# Tuning a minibinder for RimM

The target was ribosome maturation factor RimM from an Acidimicrobiia bacterium: MTSRKVGSFGKAHGLEGEIKFYPLVDADWFKAGTELRVEGRPYTIAAVRDHQEQLLLSIEGIRKRDVAETFRNLVAWTDAPPELDDAEYWLEDLVGLRALSVDGSSLGLVTEVIVGPAQARLVIQAGSDPATRRMEIPFVEELVPEVNLDTGTVVVDPPEGIEGIAE

The starting minibinder had 87 residues: MARGRGGNSSYVRATPPTAEEREIIERAARELGVKRSAAYALLSYGAYEYLGGNDPALADITEEEFRRLLAYARSSERYRRFIERNR

In silico complex, binder last:
Amino acid sequence: MTSRKVGSFGKAHGLEGEIKFYPLVDADWFKAGTELRVEGRPYTIAAVRDHQEQLLLSIEGIRKRDVAETFRNLVAWTDAPPELDDAEYWLEDLVGLRALSVDGSSLGLVTEVIVGPAQARLVIQAGSDPATRRMEIPFVEELVPEVNLDTGTVVVDPPEGIEGIAE
Amino acid sequence: MARGRGGNSSYVRATPPTAEEREIIERAARELGVKRSAAYALLSYGAYEYLGGNDPALADITEEEFRRLLAYARSSERYRRFIERNR
Repeated sequence: MTSRKVGSFGKAHGLEGEIKFYPLVDADWFKAGTELRVEGRPYTIAAVRDHQEQLLLSIEGIRKRDVAETFRNLVAWTDAPPELDDAEYWLEDLVGLRALSVDGSSLGLVTEVIVGPAQARLVIQAGSDPATRRMEIPFVEELVPEVNLDTGTVVVDPPEGIEGIAE
Repeated sequence: MARGRGGNSSYVRATPPTAEEREIIERAARELGVKRSAAYALLSYGAYEYLGGNDPALADITEEEFRRLLAYARSSERYRRFIERNR
């Protein structure tokens, strides 16, 4: 069982215990009856409302603003995460993968994933020192032909000199 | 877990380019005289850097933005050297 981060709470909204929520997974996943873990304790979503492109959650048993406000800035986890499409990967599963070129040469480890609205970039470094030369590769099929979570590897095919334009 | 600029998600996708994105990439490859993979990488980095830290989908950049991006790539020492290496 792998616990996954699914979002975080904002401030209380209104007087009836609604709380702003910032999802880190598809907003559709959050439904009445969905269980979240907050600071290790289970909570059940009583209702979800979409308000001005933000989610508002009501939690079972939490009906007052003062109690709702105690959730502010807390992180929500789930033990039953949404299933990802074949081309989708959790950030925590990508960090730590061994990066190989298409010829099998080791390039180091994925040390970071930079998330953007259009595409992500993998940061690959040969050592653990933050000053170690880094290579940023757009996470796109043509430049990253294989991710293998079973072997803990990612294969990349970057054009020559890509690290020079990421500076 | 590190977070990228502009995005807010616990997971990411490796998506193939759409037909529109492929066309833009192929245009850039022809105009810059580089292989398609190099054009893709250049557009990805250039859109972020030149368009002010916004990370737009390639299909969403305008013709004017595309022209400025290619001009920037030809004038920037980093991008010009990359272009030369990938002819």

The binder laid a short strand alongside target Y89, while its second and fourth helices covered target P138 and the stretch from P159 to A166. Every structure and outcome here was computed, and none was tested experimentally.

Swaps always name binder residues. Each variant was built on, and compared with, the best design so far, called the baseline.

## Helix contacts and the N-terminal tail

The first swap, R36N, replaced a helix 2 arginine that formed a salt bridge with target E142. The variant was predicted to associate about as readily as the baseline, which stayed. N36 made no lasting contact, suggesting that the bridge was dispensable.

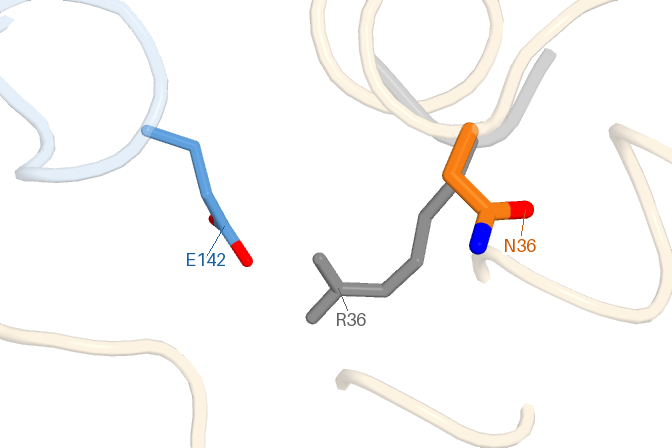
R36N beside target E142, with the old side chain gray, the new one orange and target residues blue. Dashes in these pictures mark polar contacts in a single prediction; the text goes by what most predictions agree on, which may be fewer bonds.

R5Y and R78Y came together. R5, in the tail, had no stable partner, while R78 in helix 4 hydrogen-bonded to the backbone of target I165 and touched E167. The modelled interaction lost strength. The variant could not be placed reliably, so neither tyrosine could be singled out.

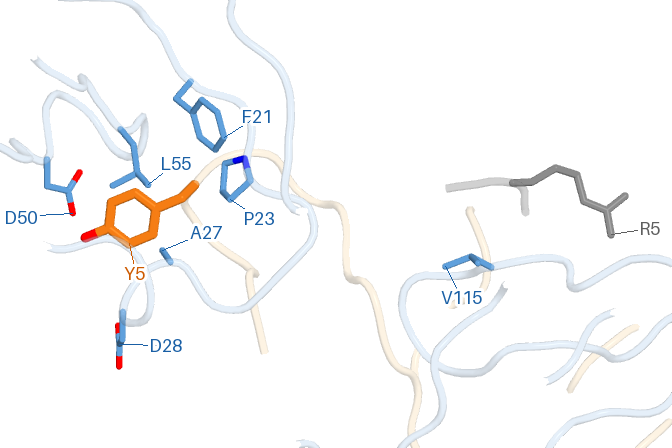
R5Y overlaid on the earlier pose, near target F21, P23 and D28.

F82Q changed a helix 4 ring that rested on target P159, G161, I162 and I165. I read the prediction as a loss for binding. No dependable pose emerged, but polar glutamine was plausibly a poor cover for this nonpolar patch.

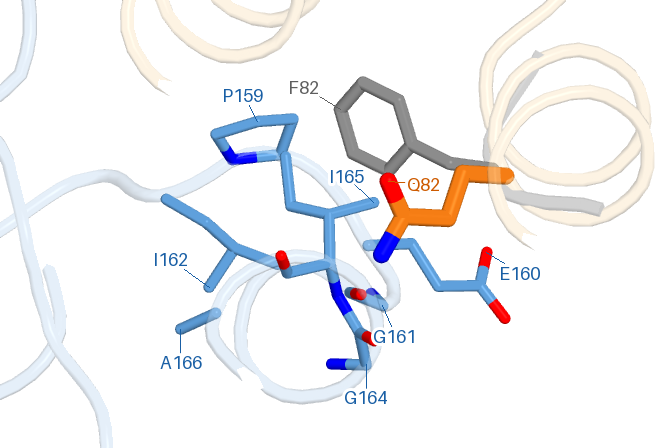
F82Q overlaid on the earlier pose, near target P159, G161, I162 and I165.

A2Y enlarged a tail residue that had no regular contact with the target. The change was computed to be roughly neutral. Y2 found no partner either, which likely explained the indifference.

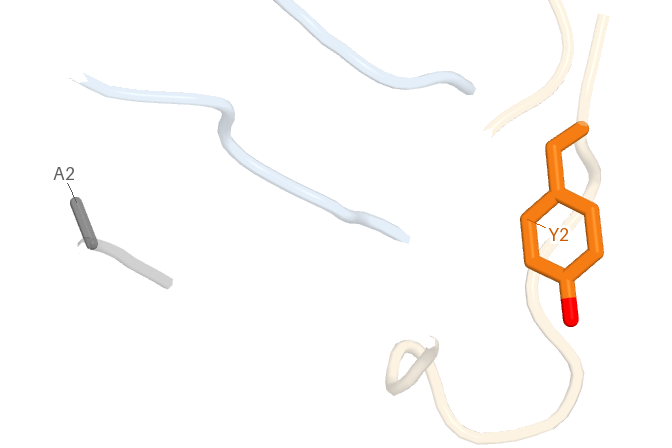
A2Y with the old binder overlaid on the new pose, and no target residue close enough to draw.

## The strand and the central helix

R13N removed a strand arginine that formed salt bridges with target D85 and E88. The predicted verdict was neutral for binding. N13 still leaned on E88 without either bridge, so the charge pairing apparently added little.

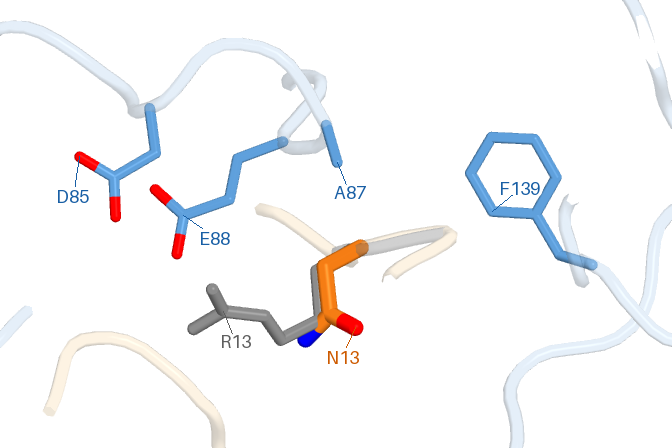
R13N near target D85, A87 and E88.

A14L altered the residue just past the strand, which shared a backbone hydrogen bond with target A87 and touched F139. The variant was expected to associate more readily and became the baseline. L14 kept both contacts and reached target Y89, V140, E141 and V144. The larger side chain probably filled a mostly hydrophobic recess that alanine had left open.

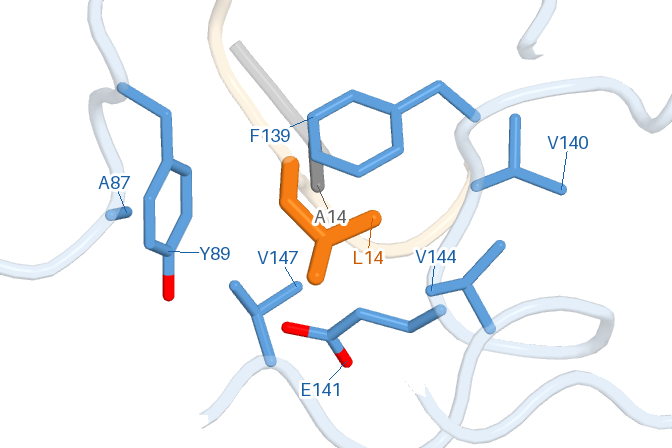
A14L among target Y89, F139, V140 and V144.

Next came S44L with N54R. S44 in helix 2 hydrogen-bonded to target Q119, and N54 had no consistent partner. The modelled interaction gained strength, and both swaps were carried forward. L44 lay against target P138, while R54 stayed unengaged. Nonpolar contact with the proline was a plausible cause, though neither swap was tried alone.

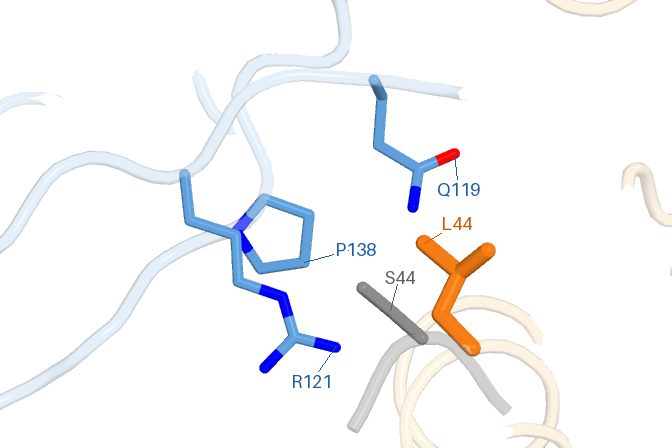
S44L near target Q119, R121 and P138.

S10Y was paired with R36M. S10 hydrogen-bonded to the backbones of target K5, L24 and L91 and touched W90, while R36 bridged to E142. I took the computed result as a setback for binding. Y10 still touched L24 but kept only the hydrogen bond to L91, M36 disengaged, and neighboring binder residues S9 and Y11 lost contacts. A loosened strand entrance may have been responsible, but the swaps were not separated.

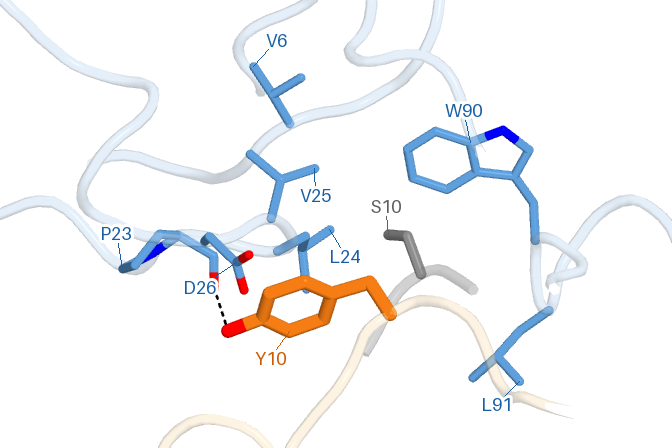
S10Y near target L24, V25, W90 and L91.

## Around the target's acidic loop

T15A trimmed a loop residue whose backbone hydrogen-bonded to target E141. This was probably a neutral change, going by the prediction. A15 only grazed target V140 and E141, suggesting that little depended on the bond.

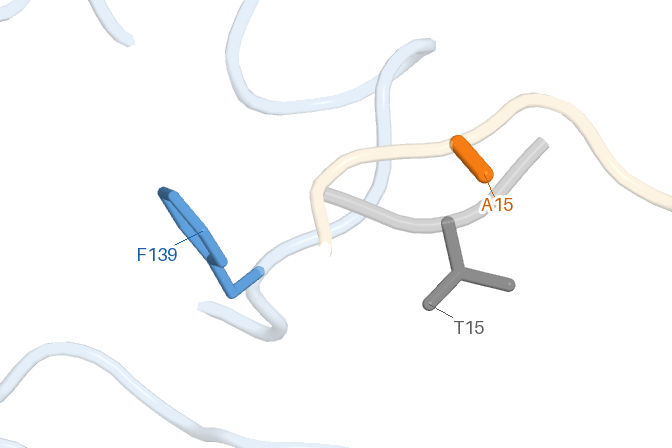
T15A beside target F139.

P16K replaced a proline that touched target E141. The swap was predicted to stabilize binding and joined the baseline. K16 also touched E141, without a salt bridge, while binder T15 gained a backbone hydrogen bond to target F139 and contact with V140. Removing proline may have let the loop settle closer, and positive charge may have suited the acidic surroundings.

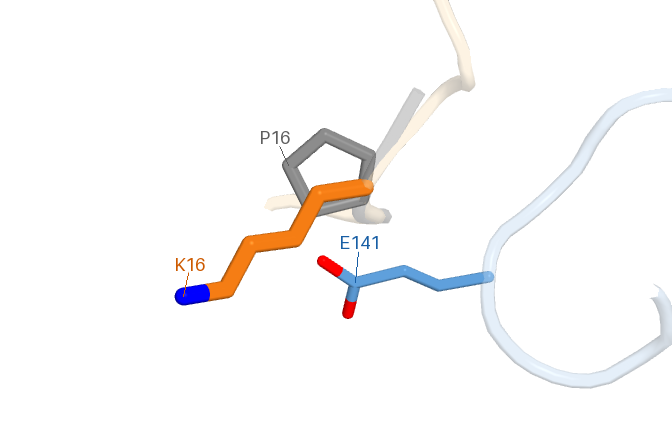
P16K beside target E141.

A38E and Y79S changed residues resting on target P159 and I165, respectively. The variant was predicted to associate less readily. Neither new residue held a contact, and binder Y45 and F82 lost some of theirs, although binder D55 gained a salt bridge to target R121. Putting polar groups over nonpolar surface was the likely cost, with each swap's share unknown.

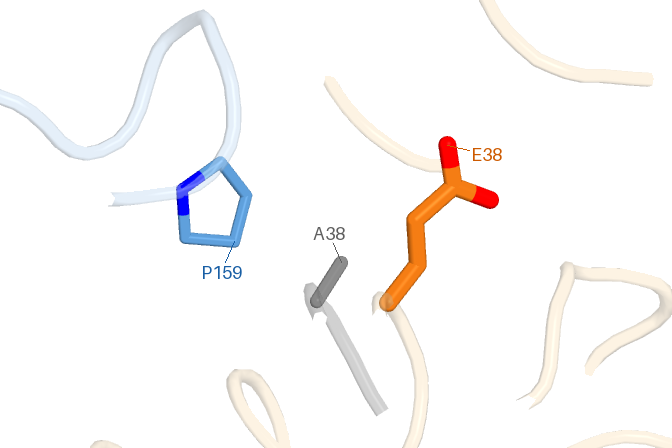
A38E beside target P159.

R36D reversed the charge of the arginine bridging to target E142. The modelled interaction kept about the same strength. D36 hardly met E142, but binder R22 formed a bridge to it, and binder R85 formed one to target E160. Other arginines may have compensated.

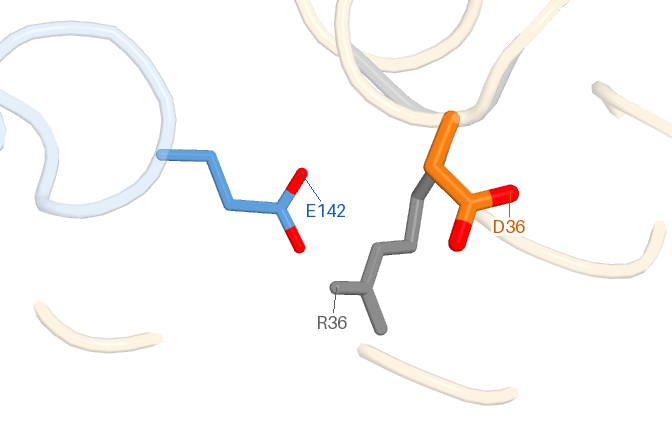
R36D beside target E142.

## The helical face and strand edges

Y40K and Y45R replaced two helix 2 tyrosines. Y40 touched target V140 and E142. Y45 lay against target R121, P138, I162, I165 and A166 and hydrogen-bonded to the E136 backbone. The prediction amounted to a large loss for binding. K40 kept its neighbors and added a salt bridge to E142, but R45 retained only I165 and A166. A positive charge in a largely hydrophobic site beside target R121 was a reasonable suspect, though K40 may have contributed.

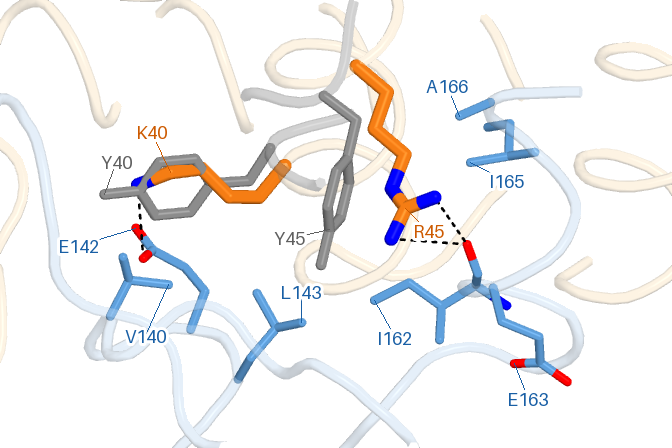
Y45R and Y40K near target V140, E142, I162, I165 and A166.

L44H replaced the leucine that by then touched target Q119 and P138. The variant was computed to be a worse binder. H44 hydrogen-bonded to Q119 but left P138. Since serine had made that bond too, the position seemed to reward nonpolar contact more than hydrogen bonding.

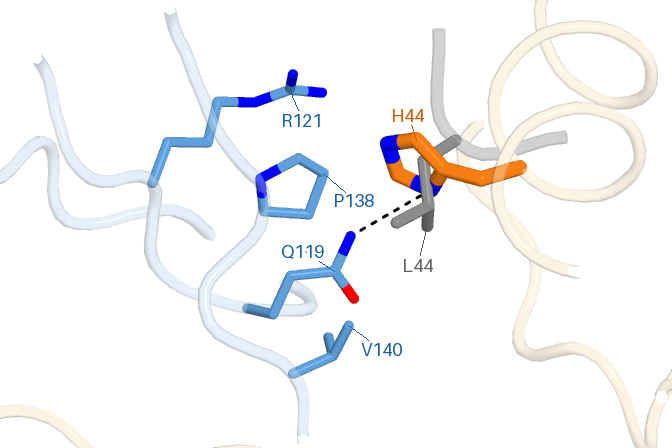
L44H near target Q119, R121 and P138.

S10W came with S37I. S10 still bonded to the backbones of target K5, L24 and L91, and S37 touched E142. The predicted verdict was neutral, so neither swap was kept. W10 held only the L91 bond but spread across target residues including V6, V25, P82 and W90, while I37 added L143 and P159. The extra contact may have offset the lost bonds, so bulk at position 10 was not necessarily harmful.

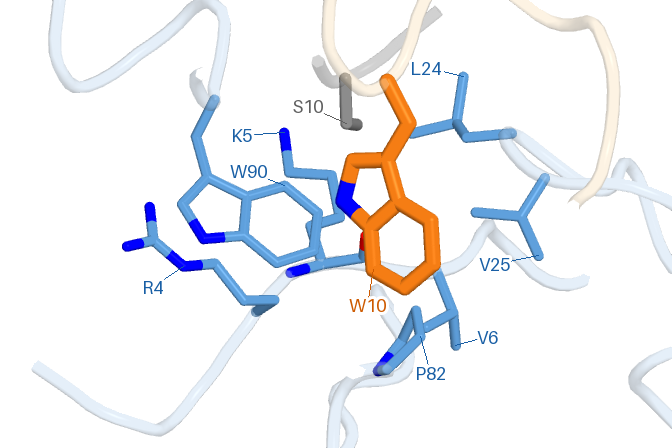
S10W among target V6, V25, P82 and W90.

Y45M changed only the tyrosine spanning target R121, P138 and I162 to A166. The variant was expected to associate as readily as the baseline. M45 kept P138, I165 and A166 but lost the other contacts, including the E136 hydrogen bond. Hydrophobic cover apparently mattered more than the ring or its hydroxyl.

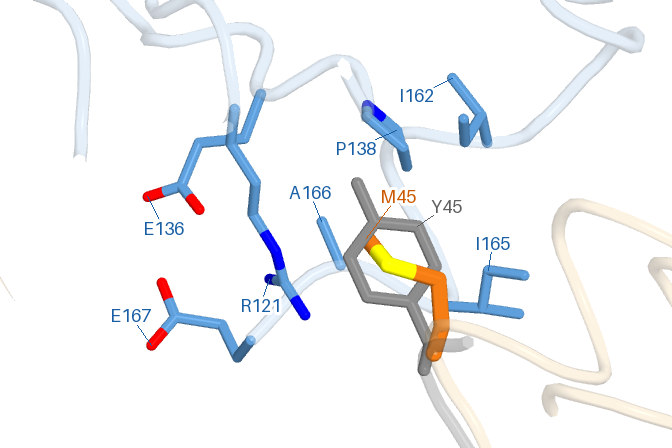
Y45M near target P138, I165 and A166.

A41M and Y79F altered an alanine against target P159 and I162 and the tyrosine against I165. The modelled interaction lost strength. M41 additionally reached target P138 and L143, and F79 kept I165, but binder Y45 and F82 both lost I162. Methionine may have crowded them away, although the missing hydroxyl at position 79 could also have mattered.

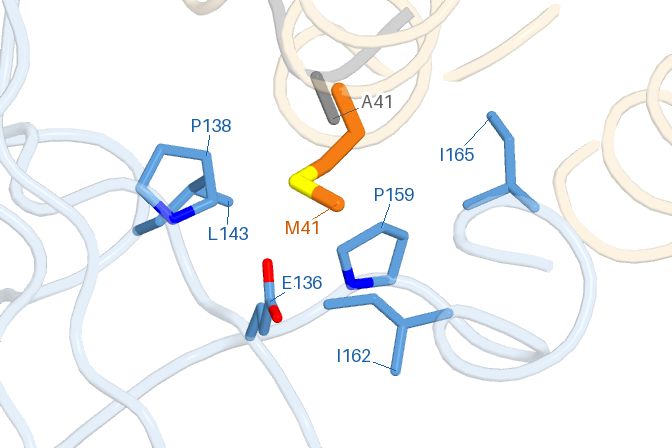
A41M among target P138, L143, P159 and I162.

R13K replaced the arginine that bridged to target D85 and E88 and touched A87. I saw the predicted effect as a non-event for binding. K13 touched A87 and E88 without salt bridges, echoing the tolerance seen with asparagine.

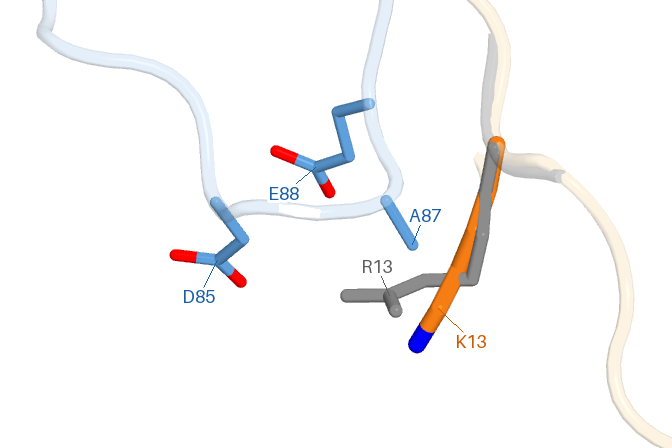
R13K near target D85, A87 and E88.

## The whole interface

The best design carried A14L, P16K, S44L and N54R: MARGRGGNSSYVRLTKPTAEEREIIERAARELGVKRSAAYALLLYGAYEYLGGRDPALADITEEEFRRLLAYARSSERYRRFIERNR

It was predicted to bind far better than the starting design, with a confidently modelled interface.

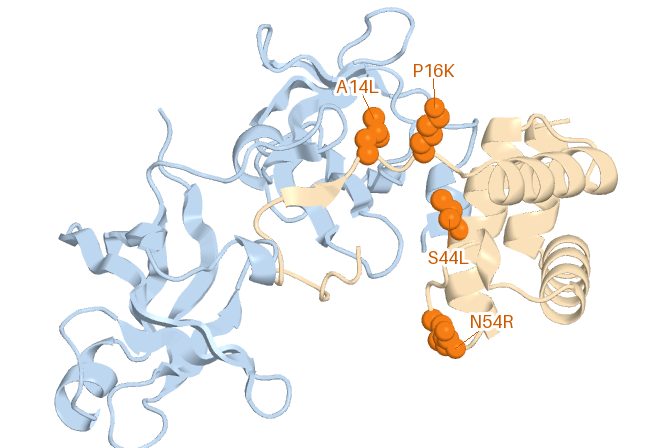
The final complex, with the target pale blue, the binder pale orange and changed side chains as orange spheres.

The predictions favored a binder that paired its backbone with target L24, A87, Y89, L91 and F139 and covered the nearby nonpolar surfaces. Binder Y11 and V12 sat centrally in that strand but were never varied. Leucine at 14 suited the recess by target F139 and V144, and lysine outperformed proline at 16.

On the helices, the models favored leucine at 44 against target P138, tyrosine or methionine at 45, and phenylalanine at 82 over target P159 to I165. Paired swaps suggested, less firmly, keeping alanine at 38 and 41 and retaining Y40, R78 and Y79. Salt bridges from positions 13 and 36 appeared optional.

The main things to avoid, by these predictions, were polar or charged side chains over the hydrophobic patches and added bulk that displaced neighboring contacts.